The starting design is a minibinder of 65 residues, modelled with its first and third helices lying against a protein-serine/threonine phosphatase from a viral metagenome. Every structure and binding effect described here comes from computation, and none has been measured.

Target sequence: MSTPAWVYPNICLGAGASLTPFFVATNRVTHVINCAYRENSPAWFQQTHPSRYAQLDAHDDVRVKILDWYPAFETAMRTFLRAPNAVVFVHCQAGINRSAFLLLYFMCKNFGLDFPTLLAAVRKQRPQICQNLAFMQEVTEALKAPKAPKAST

Starting design: MIEAEFRLVSAFEKKDEKEIDRVASKLSPEEKEVVIERVERWARRMFGDAAIEPLKEFRRRVEEN

Folding the sequences together gives this model.
Amino acid sequence: MSTPAWVYPNICLGAGASLTPFFVATNRVTHVINCAYRENSPAWFQQTHPSRYAQLDAHDDVRVKILDWYPAFETAMRTFLRAPNAVVFVHCQAGINRSAFLLLYFMCKNFGLDFPTLLAAVRKQRPQICQNLAFMQEVTEALKAPKAPKAST
Amino acid sequence: MIEAEFRLVSAFEKKDEKEIDRVASKLSPEEKEVVIERVERWARRMFGDAAIEPLKEFRRRVEEN
């Protein structure tokens, strides 16, 4: 099983297969964001904790824009992080592209972090992340753009 | 508290001491302890030993506001 990466002390990134009862109990995971399809997440968590599970159905394809799913990702993450003692596990199928790009973009937008620096640090834990070059270009370009109006948020 | 935590992490990385003071002054003692512990764990993982002195100053400022 590939090594999950802790992007923040209470935010973890990995493959859907890592979501076992043992993993959840050991790491005190409280919420799950599945960036991919229903079959990519083990059923037991969503069956026992449906209010703590979100599913985005993002595609991993060079022809799509991963940030089309970012508004749903941000809503789920912000909602889950408001819970006391929240520990959020973020995954897609392999934990390489969809979940990694959405999570790292969230971190840069909300924590004000430098994307290349963050990527290098997270790759020390999970070297295989962020392989889709189209997603890489999309995310990099989006982080250069002026932020939407900040006074209304 | 989540918005305050985002601002504090950004302010720590940018070494923006005024923003640290401003945001910390709005946190309860319990919220301060949670944020300090998480920022310290995160910064040590991200920056290693280079984070030691900046984290001492960060903790001092957050605790004292």
């Amino acid at each position: 099983m590939s090594t999950p990466a802790w992007v923040y002390p209470n935010i973890c990134l990995g493959a859907g297969a890592s979501l076992t009862p043992f993993f959840v109990a050991t790491n005190r995971v409280t919420h799950v964001i599945n960036c991919a399809y229903r079959e990519n997440s083990p059923a037991w968590f969503q069956q026992t904790h449906p209010s703590r599970y979100a599913q985005l159905d993002a595609h991993d394809d060079v022809r799509v824009k991963i940030l089309d799913w970012y508004p749903a990702f941000e809503t789920a993450m912000r909602t889950f992080l408001r819970a006391p003692n929240a520990v959020v596990f973020v995954h897609c199928q392999a934990g390489i592209n969809r979940s990694a790009f959405l999570l790292l973009y969230f971190m840069c937008k909300n924590f004000g972090l430098d994307f290349p620096t963050l990527l290098a640090a997270v790759r020390k834990q999970r070297p295989q992340i962020c392989q889709n070059l189209a997603f890489m270009q999309e995310v990099t370009e989006a982080l250069k753009a002026p932020k939407a109006p900040k006074a209304s948020t | 508290m989540i918005e305050a935590e985002f601002r504090l992490v950004s302010a720590f990385e940018k070494k923006d001491e005024k923003e640290i003071d401003r945001v910390a002054s709005k946190l309860s003692p319990e919220e301060k302890e949670v944020v300090i512990e998480r920022v310290e764990r995160w910064a040590r993982r991200m920056f290693g030993d280079a984070a030691i002195e900046p984290l001492k100053e960060f903790r001092r400022r957050v605790e004292e506001n």

On the binder's first helix, Ile2 touches target Leu81, Glu3 forms salt bridges with target Arg78 and Arg82, and Glu5 hydrogen-bonds to target Tyr8. Binder Phe6 rests against target Arg78, Phe106, Asn110 and Phe111, while binder Val9 meets target Tyr8 and Phe111, and binder Glu13 reaches target Leu113. On the third helix, Arg38, Arg41 and Trp42 gather around Pro9, in a target loop. Further along, binder Arg45 hydrogen-bonds to target Gln125, and binder Met46 touches target Ala121.

Each mutant is made from the working design, the best binder so far, and compared with it. Mutations are always in the binder.

We begin with leucine in place of Glu5, which is predicted to make the binder bind much worse. Glutamate lies against target Tyr8 and hydrogen-bonds to it, something leucine's hydrocarbon side chain cannot do. The starting arrangement may depend on that bond, but the mutant has no reliable pose in which to check.

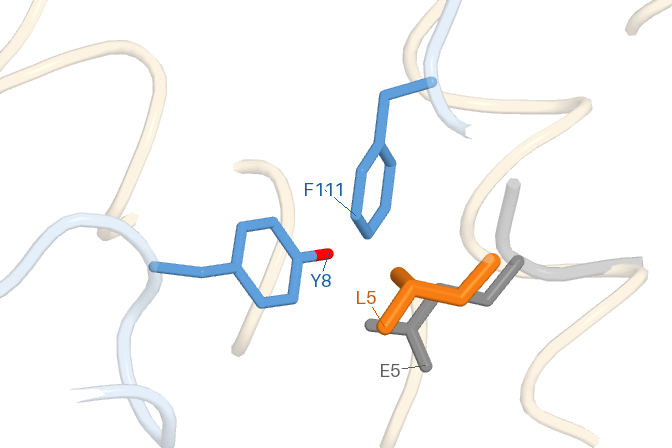
Leucine in place of Glu5, overlaid on the earlier pose near target Tyr8 and Phe111, with the old side chain gray, the new one orange and target residues blue. These views use one predicted model apiece and draw its polar contacts as dashes; the discussion ignores those that don't recur across predictions.

With threonine in place of Ser10, phenylalanine in place of Arg38 and alanine in place of Arg45, the interface is expected to become far weaker. In the working design, Ser10 only grazes the target, Arg38 spans target Tyr8, Pro9 and Asn10, and Arg45 bonds to target Gln125. The mutant finds no dependable placement, and we cannot tell which change is responsible.

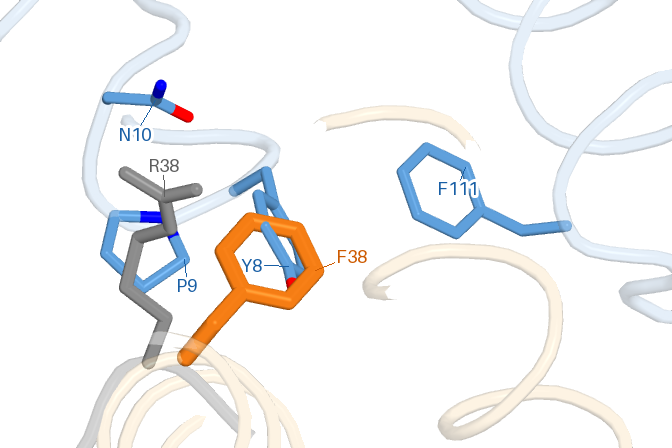
Phenylalanine in place of Arg38, overlaid on the earlier pose near target Tyr8, Pro9, Asn10 and Phe111.

Now take leucine in place of Glu5, lysine in place of Phe6 and glycine in place of Arg45. This mutant is predicted to bind more strongly than the working design, and the binder shifts on the target. Leu5 sits against target Pro9 and Asn10, Lys6 keeps only target Phe111 of the old phenylalanine's partners, and Gly45 merely brushes the helix bearing target Gln125.

The shift costs binder Glu3 its salt bridge to target Arg78, and binder Val9 and Glu13 lose target Phe111 and Leu113, respectively. In exchange, binder Val9 reaches target Pro9, binder Arg41 reaches target Trp6, and binder Arg38 bonds to the backbone of target Asn85. Notice that Leu5, unfavorable alone, is now part of a gain, which suggests that its value depends on the pose. All three mutations carry forward.

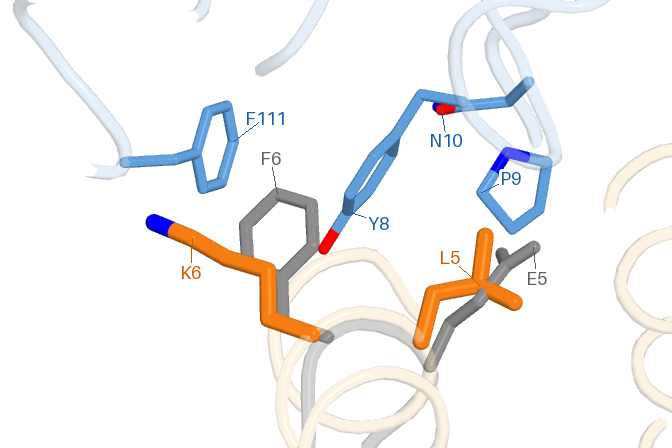
Lysine in place of Phe6 and leucine in place of Glu5, with the old binder overlaid on the new pose near target Tyr8, Pro9, Asn10 and Phe111.

Tyrosine in place of Lys6, leucine in place of Val9 and lysine in place of Glu37 together make predicted binding much worse, with no trustworthy pose. The first two put bulkier groups beside target Phe111 and Tyr8. The third turns the salt-bridge partner of target Arg28 into a like charge. Crowding and repulsion are both plausible causes.

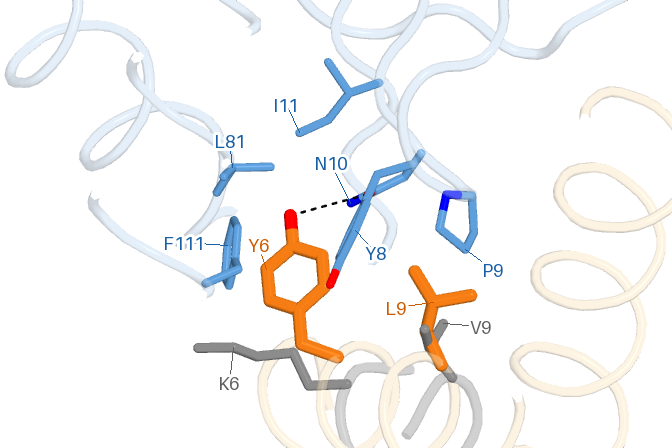
Tyrosine in place of Lys6 and leucine in place of Val9, with target Tyr8, Pro9, Asn10, Ile11, Leu81 and Phe111.

Under phenylalanine in place of Ile2, the modelled interface becomes stronger. Isoleucine touches only target Leu81, whereas the ring keeps that contact and adds target Tyr8 and Asn10. A large, flat side chain probably covers the surface between them more fully. Phe2 joins the working design.

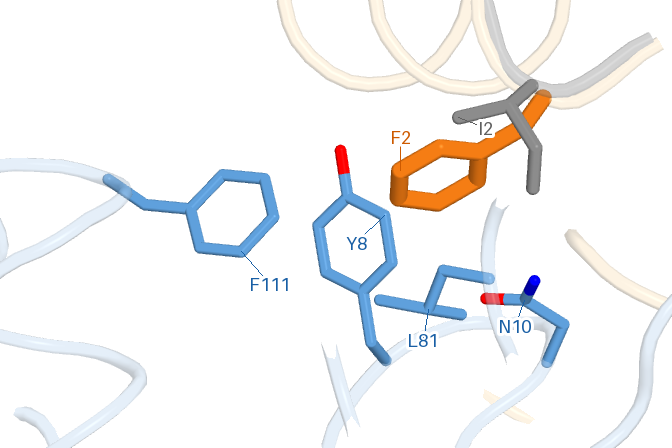
Phenylalanine in place of Ile2, with target Tyr8, Asn10, Leu81 and Phe111.

The mutant with glutamate in place of Lys6 seems, by prediction, to bind less strongly than the working design. Lysine now lies against both target Tyr8 and Phe111, while glutamate retains only Phe111. A long carbon chain with a positive tip may suit these aromatic rings better than a shorter, acidic one.

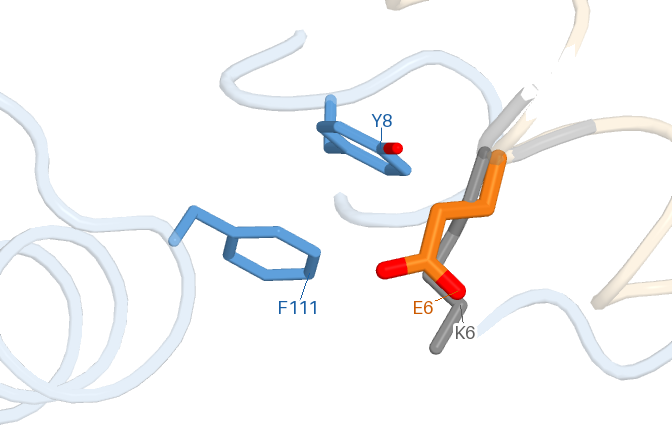
Glutamate in place of Lys6, with target Tyr8 and Phe111.

Valine in place of Leu5 is predicted to make binding worse. Leucine touches target Pro9 and Asn10, but valine, one carbon shorter, reaches only Pro9. Being hydrophobic is apparently not enough here without the length to span the loop.

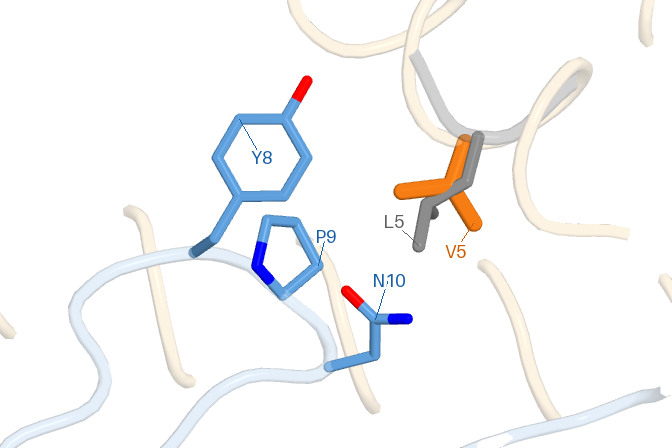
Valine in place of Leu5, with target Tyr8, Pro9 and Asn10.

With alanine in place of Arg41, the computed interface becomes far weaker. Arginine lies against target Trp6 and hydrogen-bonds to the backbone of target Pro9. Alanine makes no lasting contact, and neighboring binder Trp42 loses its packing against target Val7. The arginine therefore appears both to grip the target and to help seat the third helix.

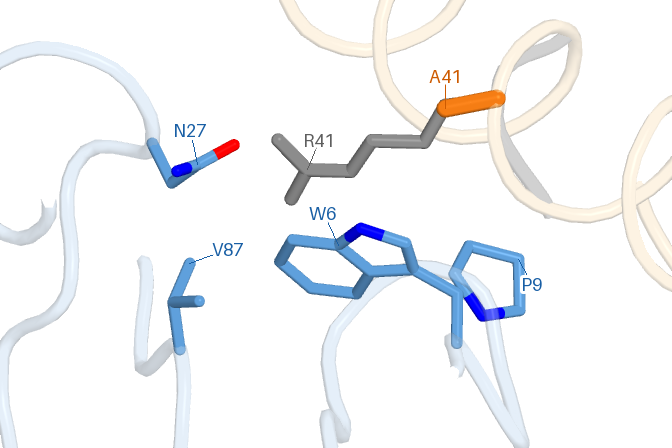
Alanine in place of Arg41, with target Trp6, Pro9, Asn27 and Val87.

Glutamine in place of Arg41 gives a mutant expected to bind less strongly than the working design. Glutamine still rests on target Trp6 and even hydrogen-bonds to it, but the bond to the target Pro9 backbone goes, as does that between binder Arg38 and target Asn85. The loss is milder than with alanine, so a polar side chain of middling length may do part of arginine's job.

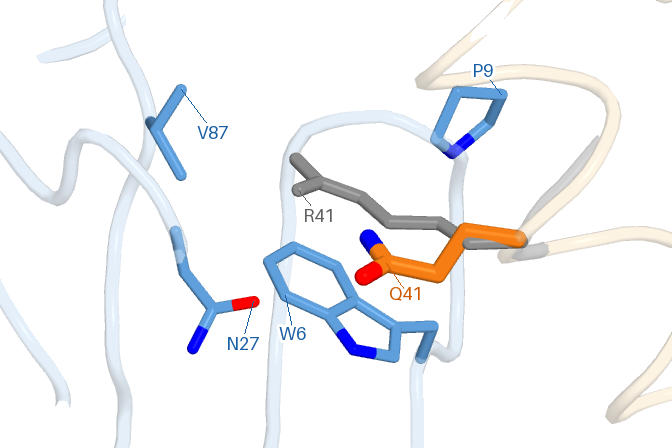
Glutamine in place of Arg41, with target Trp6, Pro9, Asn27 and Val87.

Isoleucine in place of Val9, tyrosine in place of Arg41 and leucine in place of Trp42 make the binder much worse in predicted binding, and leave its placement uncertain. In the working design, Trp42 covers the target from Trp6 through Pro9 and hydrogen-bonds to the backbone of target Val7. Leucine has neither that breadth nor a hydrogen-bond donor in its side chain, though the simultaneous loss of Arg41 prevents us from assigning the blame.

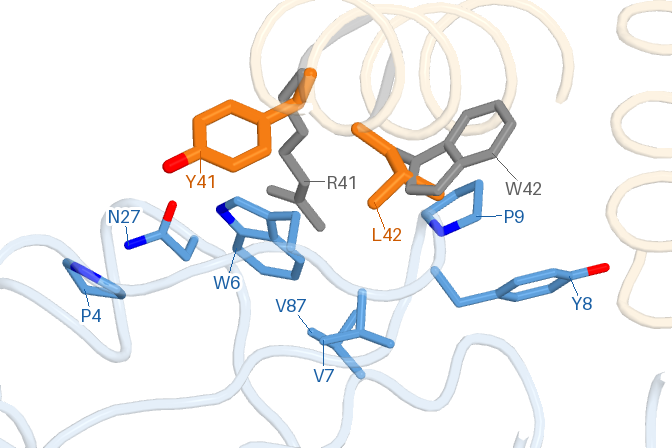
Tyrosine in place of Arg41 and leucine in place of Trp42, overlaid on the earlier pose near target Pro4, Trp6, Val7, Tyr8, Pro9, Asn27 and Val87.

Under threonine in place of Val9, the predicted interface is neither clearly stronger nor weaker. Threonine has nearly valine's shape and keeps the contacts with target Tyr8 and Pro9, while binder Val39 also settles against Pro9. Shape may matter more than polarity at this position. The working design keeps valine.

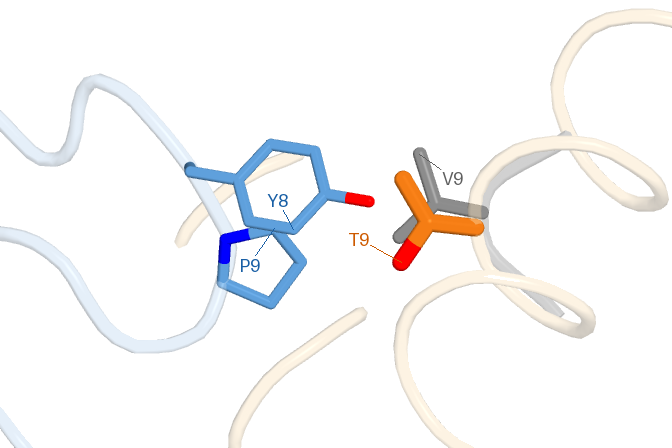
Threonine in place of Val9, with target Tyr8 and Pro9.

A mutant with leucine in place of Phe2, aspartate in place of Glu37 and leucine in place of Phe47 is computed to bind less strongly. Leu2 loses target Tyr8 and only skims target Asn10 and Leu81. Asp37 keeps the negative charge but loses the salt bridge to target Arg28, presumably for lack of reach. Position 47 gives up a faint contact with target Lys124. Any of these may contribute.

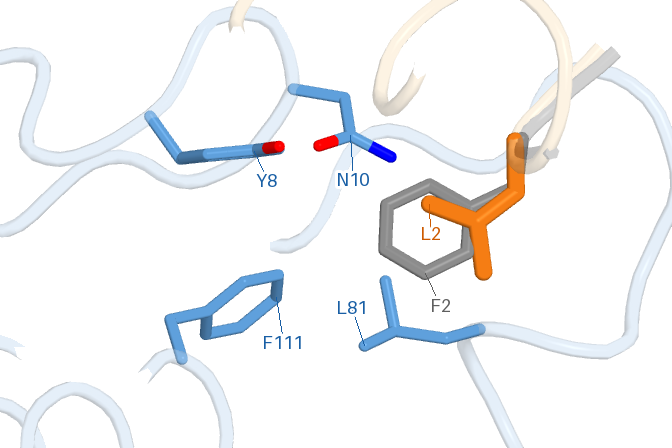
Leucine in place of Phe2, with target Tyr8, Asn10, Leu81 and Phe111.

Tyrosine in place of Gly45 is predicted to make binding much worse. Where glycine hardly meets the target, tyrosine presses against target Trp6 and Gln125. Yet binder Trp42 loses its packing on target Val7, and binder Met46 loses target Val122. In this pose the ring probably acts as a wedge, making its own contacts at its neighbors' expense.

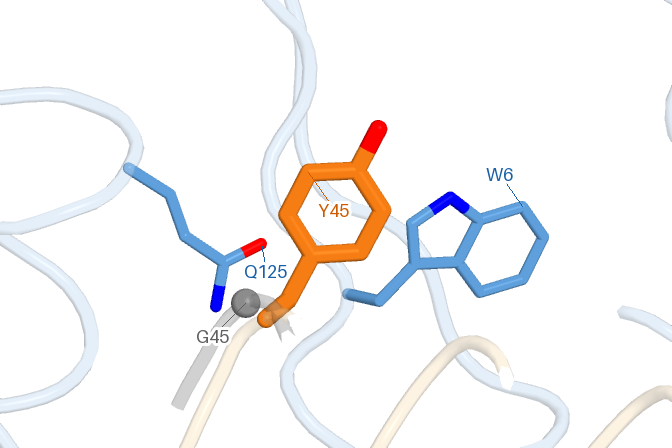
Tyrosine in place of Gly45, with target Trp6 and Gln125.

With serine in place of Phe2, leucine in place of Arg41 and tyrosine in place of Trp42, the interface is expected to become far weaker, and no convincing pose emerges. The mutant gives up the ring beside target Leu81, the arginine's bond to target Pro9 and the broad tryptophan surface all at once. It therefore cannot tell us whether tyrosine alone could stand in for Trp42.

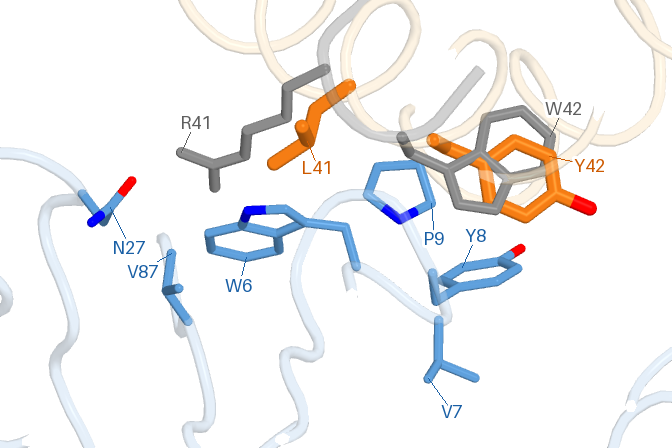
Tyrosine in place of Trp42 and leucine in place of Arg41, overlaid on the earlier pose near target Trp6, Val7, Tyr8, Pro9, Asn27 and Val87.

Glutamine in place of Lys26, asparagine in place of Arg38 and isoleucine in place of Val39 give a mutant predicted to bind more strongly than the working design. Position 26, on the second helix, has no stable target contact before or after. Asn38 stays on target Pro9 but gives up the bond to target Asn85, and binder Met46 loses target Val122. Ile39 rests properly against target Pro9, which valine only grazes. That fuller packing could explain the gain, though no mutation is isolated here. All three carry forward.

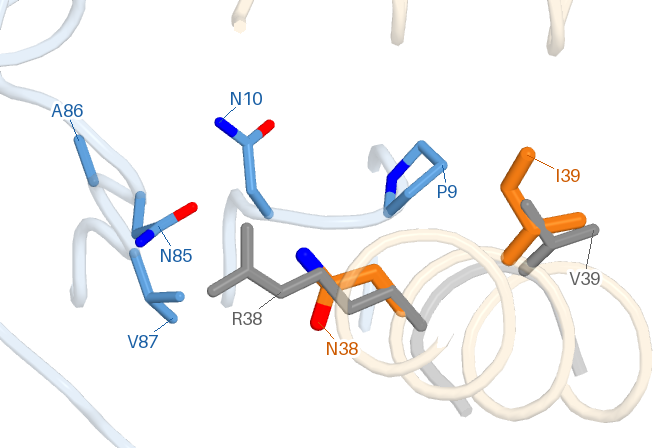
Asparagine in place of Arg38 and isoleucine in place of Val39, with target Pro9, Asn10, Asn85, Ala86 and Val87.

Alanine in place of Ile39 makes the modelled binding much worse. Its methyl group scarcely reaches target Pro9, and a new contact between binder Leu5 and target Tyr8 does not compensate. This supports the idea that position 39 needs nonpolar bulk against the proline ring.

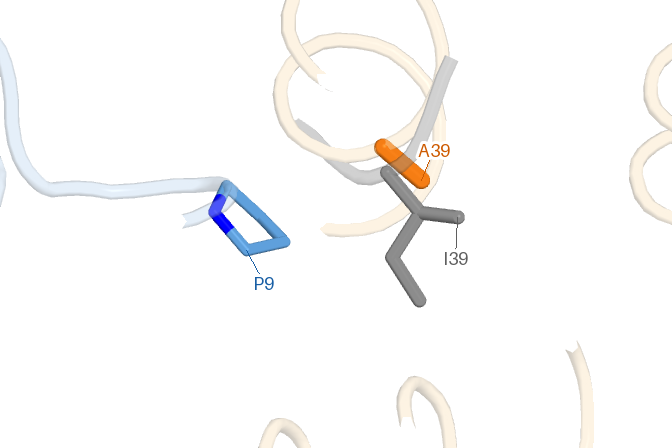
Alanine in place of Ile39, with target Pro9.

Under aspartate in place of Lys6, glutamate in place of Arg41 and serine in place of Gly45, the predicted interface becomes far weaker, with no reliable pose. By now Arg41 bonds to the backbone of target Asn27 as well as Pro9, and a carboxylate cannot donate hydrogen bonds to backbone carbonyls. Earlier mutants suggest that positions 6 and 41 could each account for some of the loss.

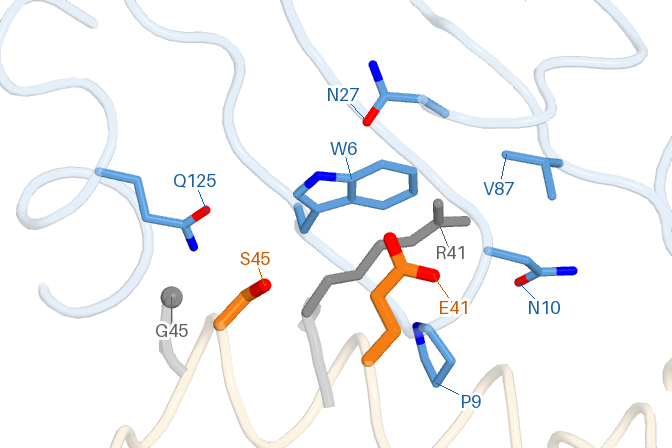
Glutamate in place of Arg41 and serine in place of Gly45, with target Trp6, Pro9, Asn10, Asn27, Val87 and Gln125.

The mutant with arginine in place of Leu5 is expected to bind far less strongly. Arginine keeps target Pro9 and Asn10 and adds target Tyr8, but binder Phe2 loses Tyr8 and Asn10, and binder Lys6 loses Tyr8. The long, charged side chain seems to displace its neighbors. Taken with the valine result, this points to leucine being about the size the site accepts.

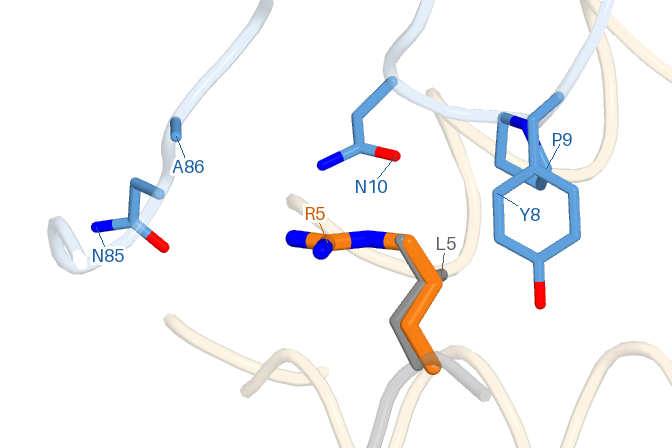
Arginine in place of Leu5, with target Tyr8, Pro9, Asn10, Asn85 and Ala86.

Tyrosine in place of Phe2, glutamine in place of Asn38 and lysine in place of Arg41 are together predicted to make binding worse. Tyr2 keeps target Asn10 and Leu81 but loses target Tyr8, while Gln38 still touches target Pro9. Lys41 retains target Trp6 and a bond to target Asn27, but lacks the bond to the Pro9 backbone. Binder Met46 regains target Val122. Even these conservative changes shed contacts, although their separate costs are unknown.

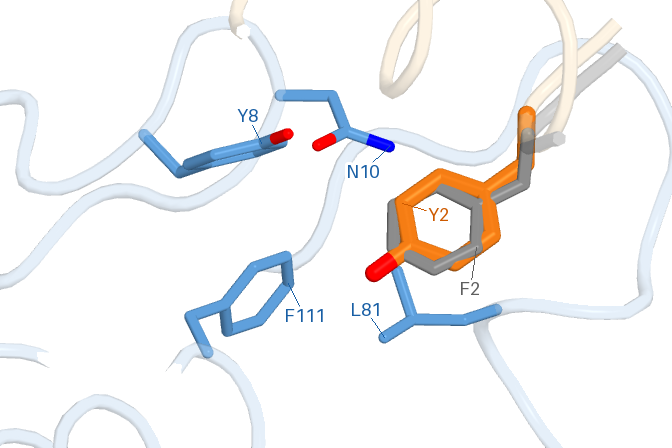
Tyrosine in place of Phe2, with target Tyr8, Asn10, Leu81 and Phe111.

The best design overall is thus the working design carrying Phe2, Leu5, Lys6, Gln26, Asn38, Ile39 and Gly45. It is predicted to bind far better than the starting design, and its interface is modelled with confidence.

Final design: MFEALKRLVSAFEKKDEKEIDRVASQLSPEEKEVVIENIERWARGMFGDAAIEPLKEFRRRVEEN

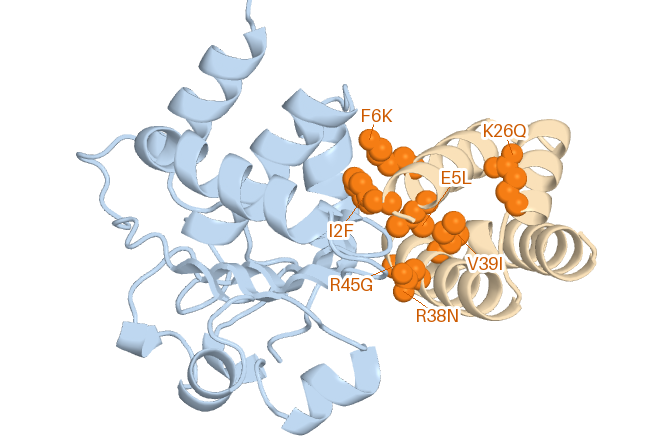
The whole final complex, with the target pale blue, the binder pale orange and the side chains that differ from the start as orange spheres.

The predictions favor a binder that encloses the target's strand and loop from Trp6 to Asn10, with Pro9 at the center. On the binder's first helix, they favor phenylalanine at 2 to bridge target Tyr8, Asn10 and Leu81, leucine at 5 against the loop, lysine over glutamate at 6 beside the aromatic rings, and a compact branched residue, valine or threonine, at 9.

On the third helix, they favor isoleucine's bulk at 39 against target Pro9, and arginine at 41 to lie on target Trp6 while bonding to the target backbone. Trp42 along the strand and Glu37 opposite target Arg28 are worth keeping, although their replacements appear only in combined mutants. In this pose, the predictions argue against shortening positions 5, 39 or 41, and against arginine at 5 or tyrosine at 45, whose added contacts come at the cost of those their neighbors already make.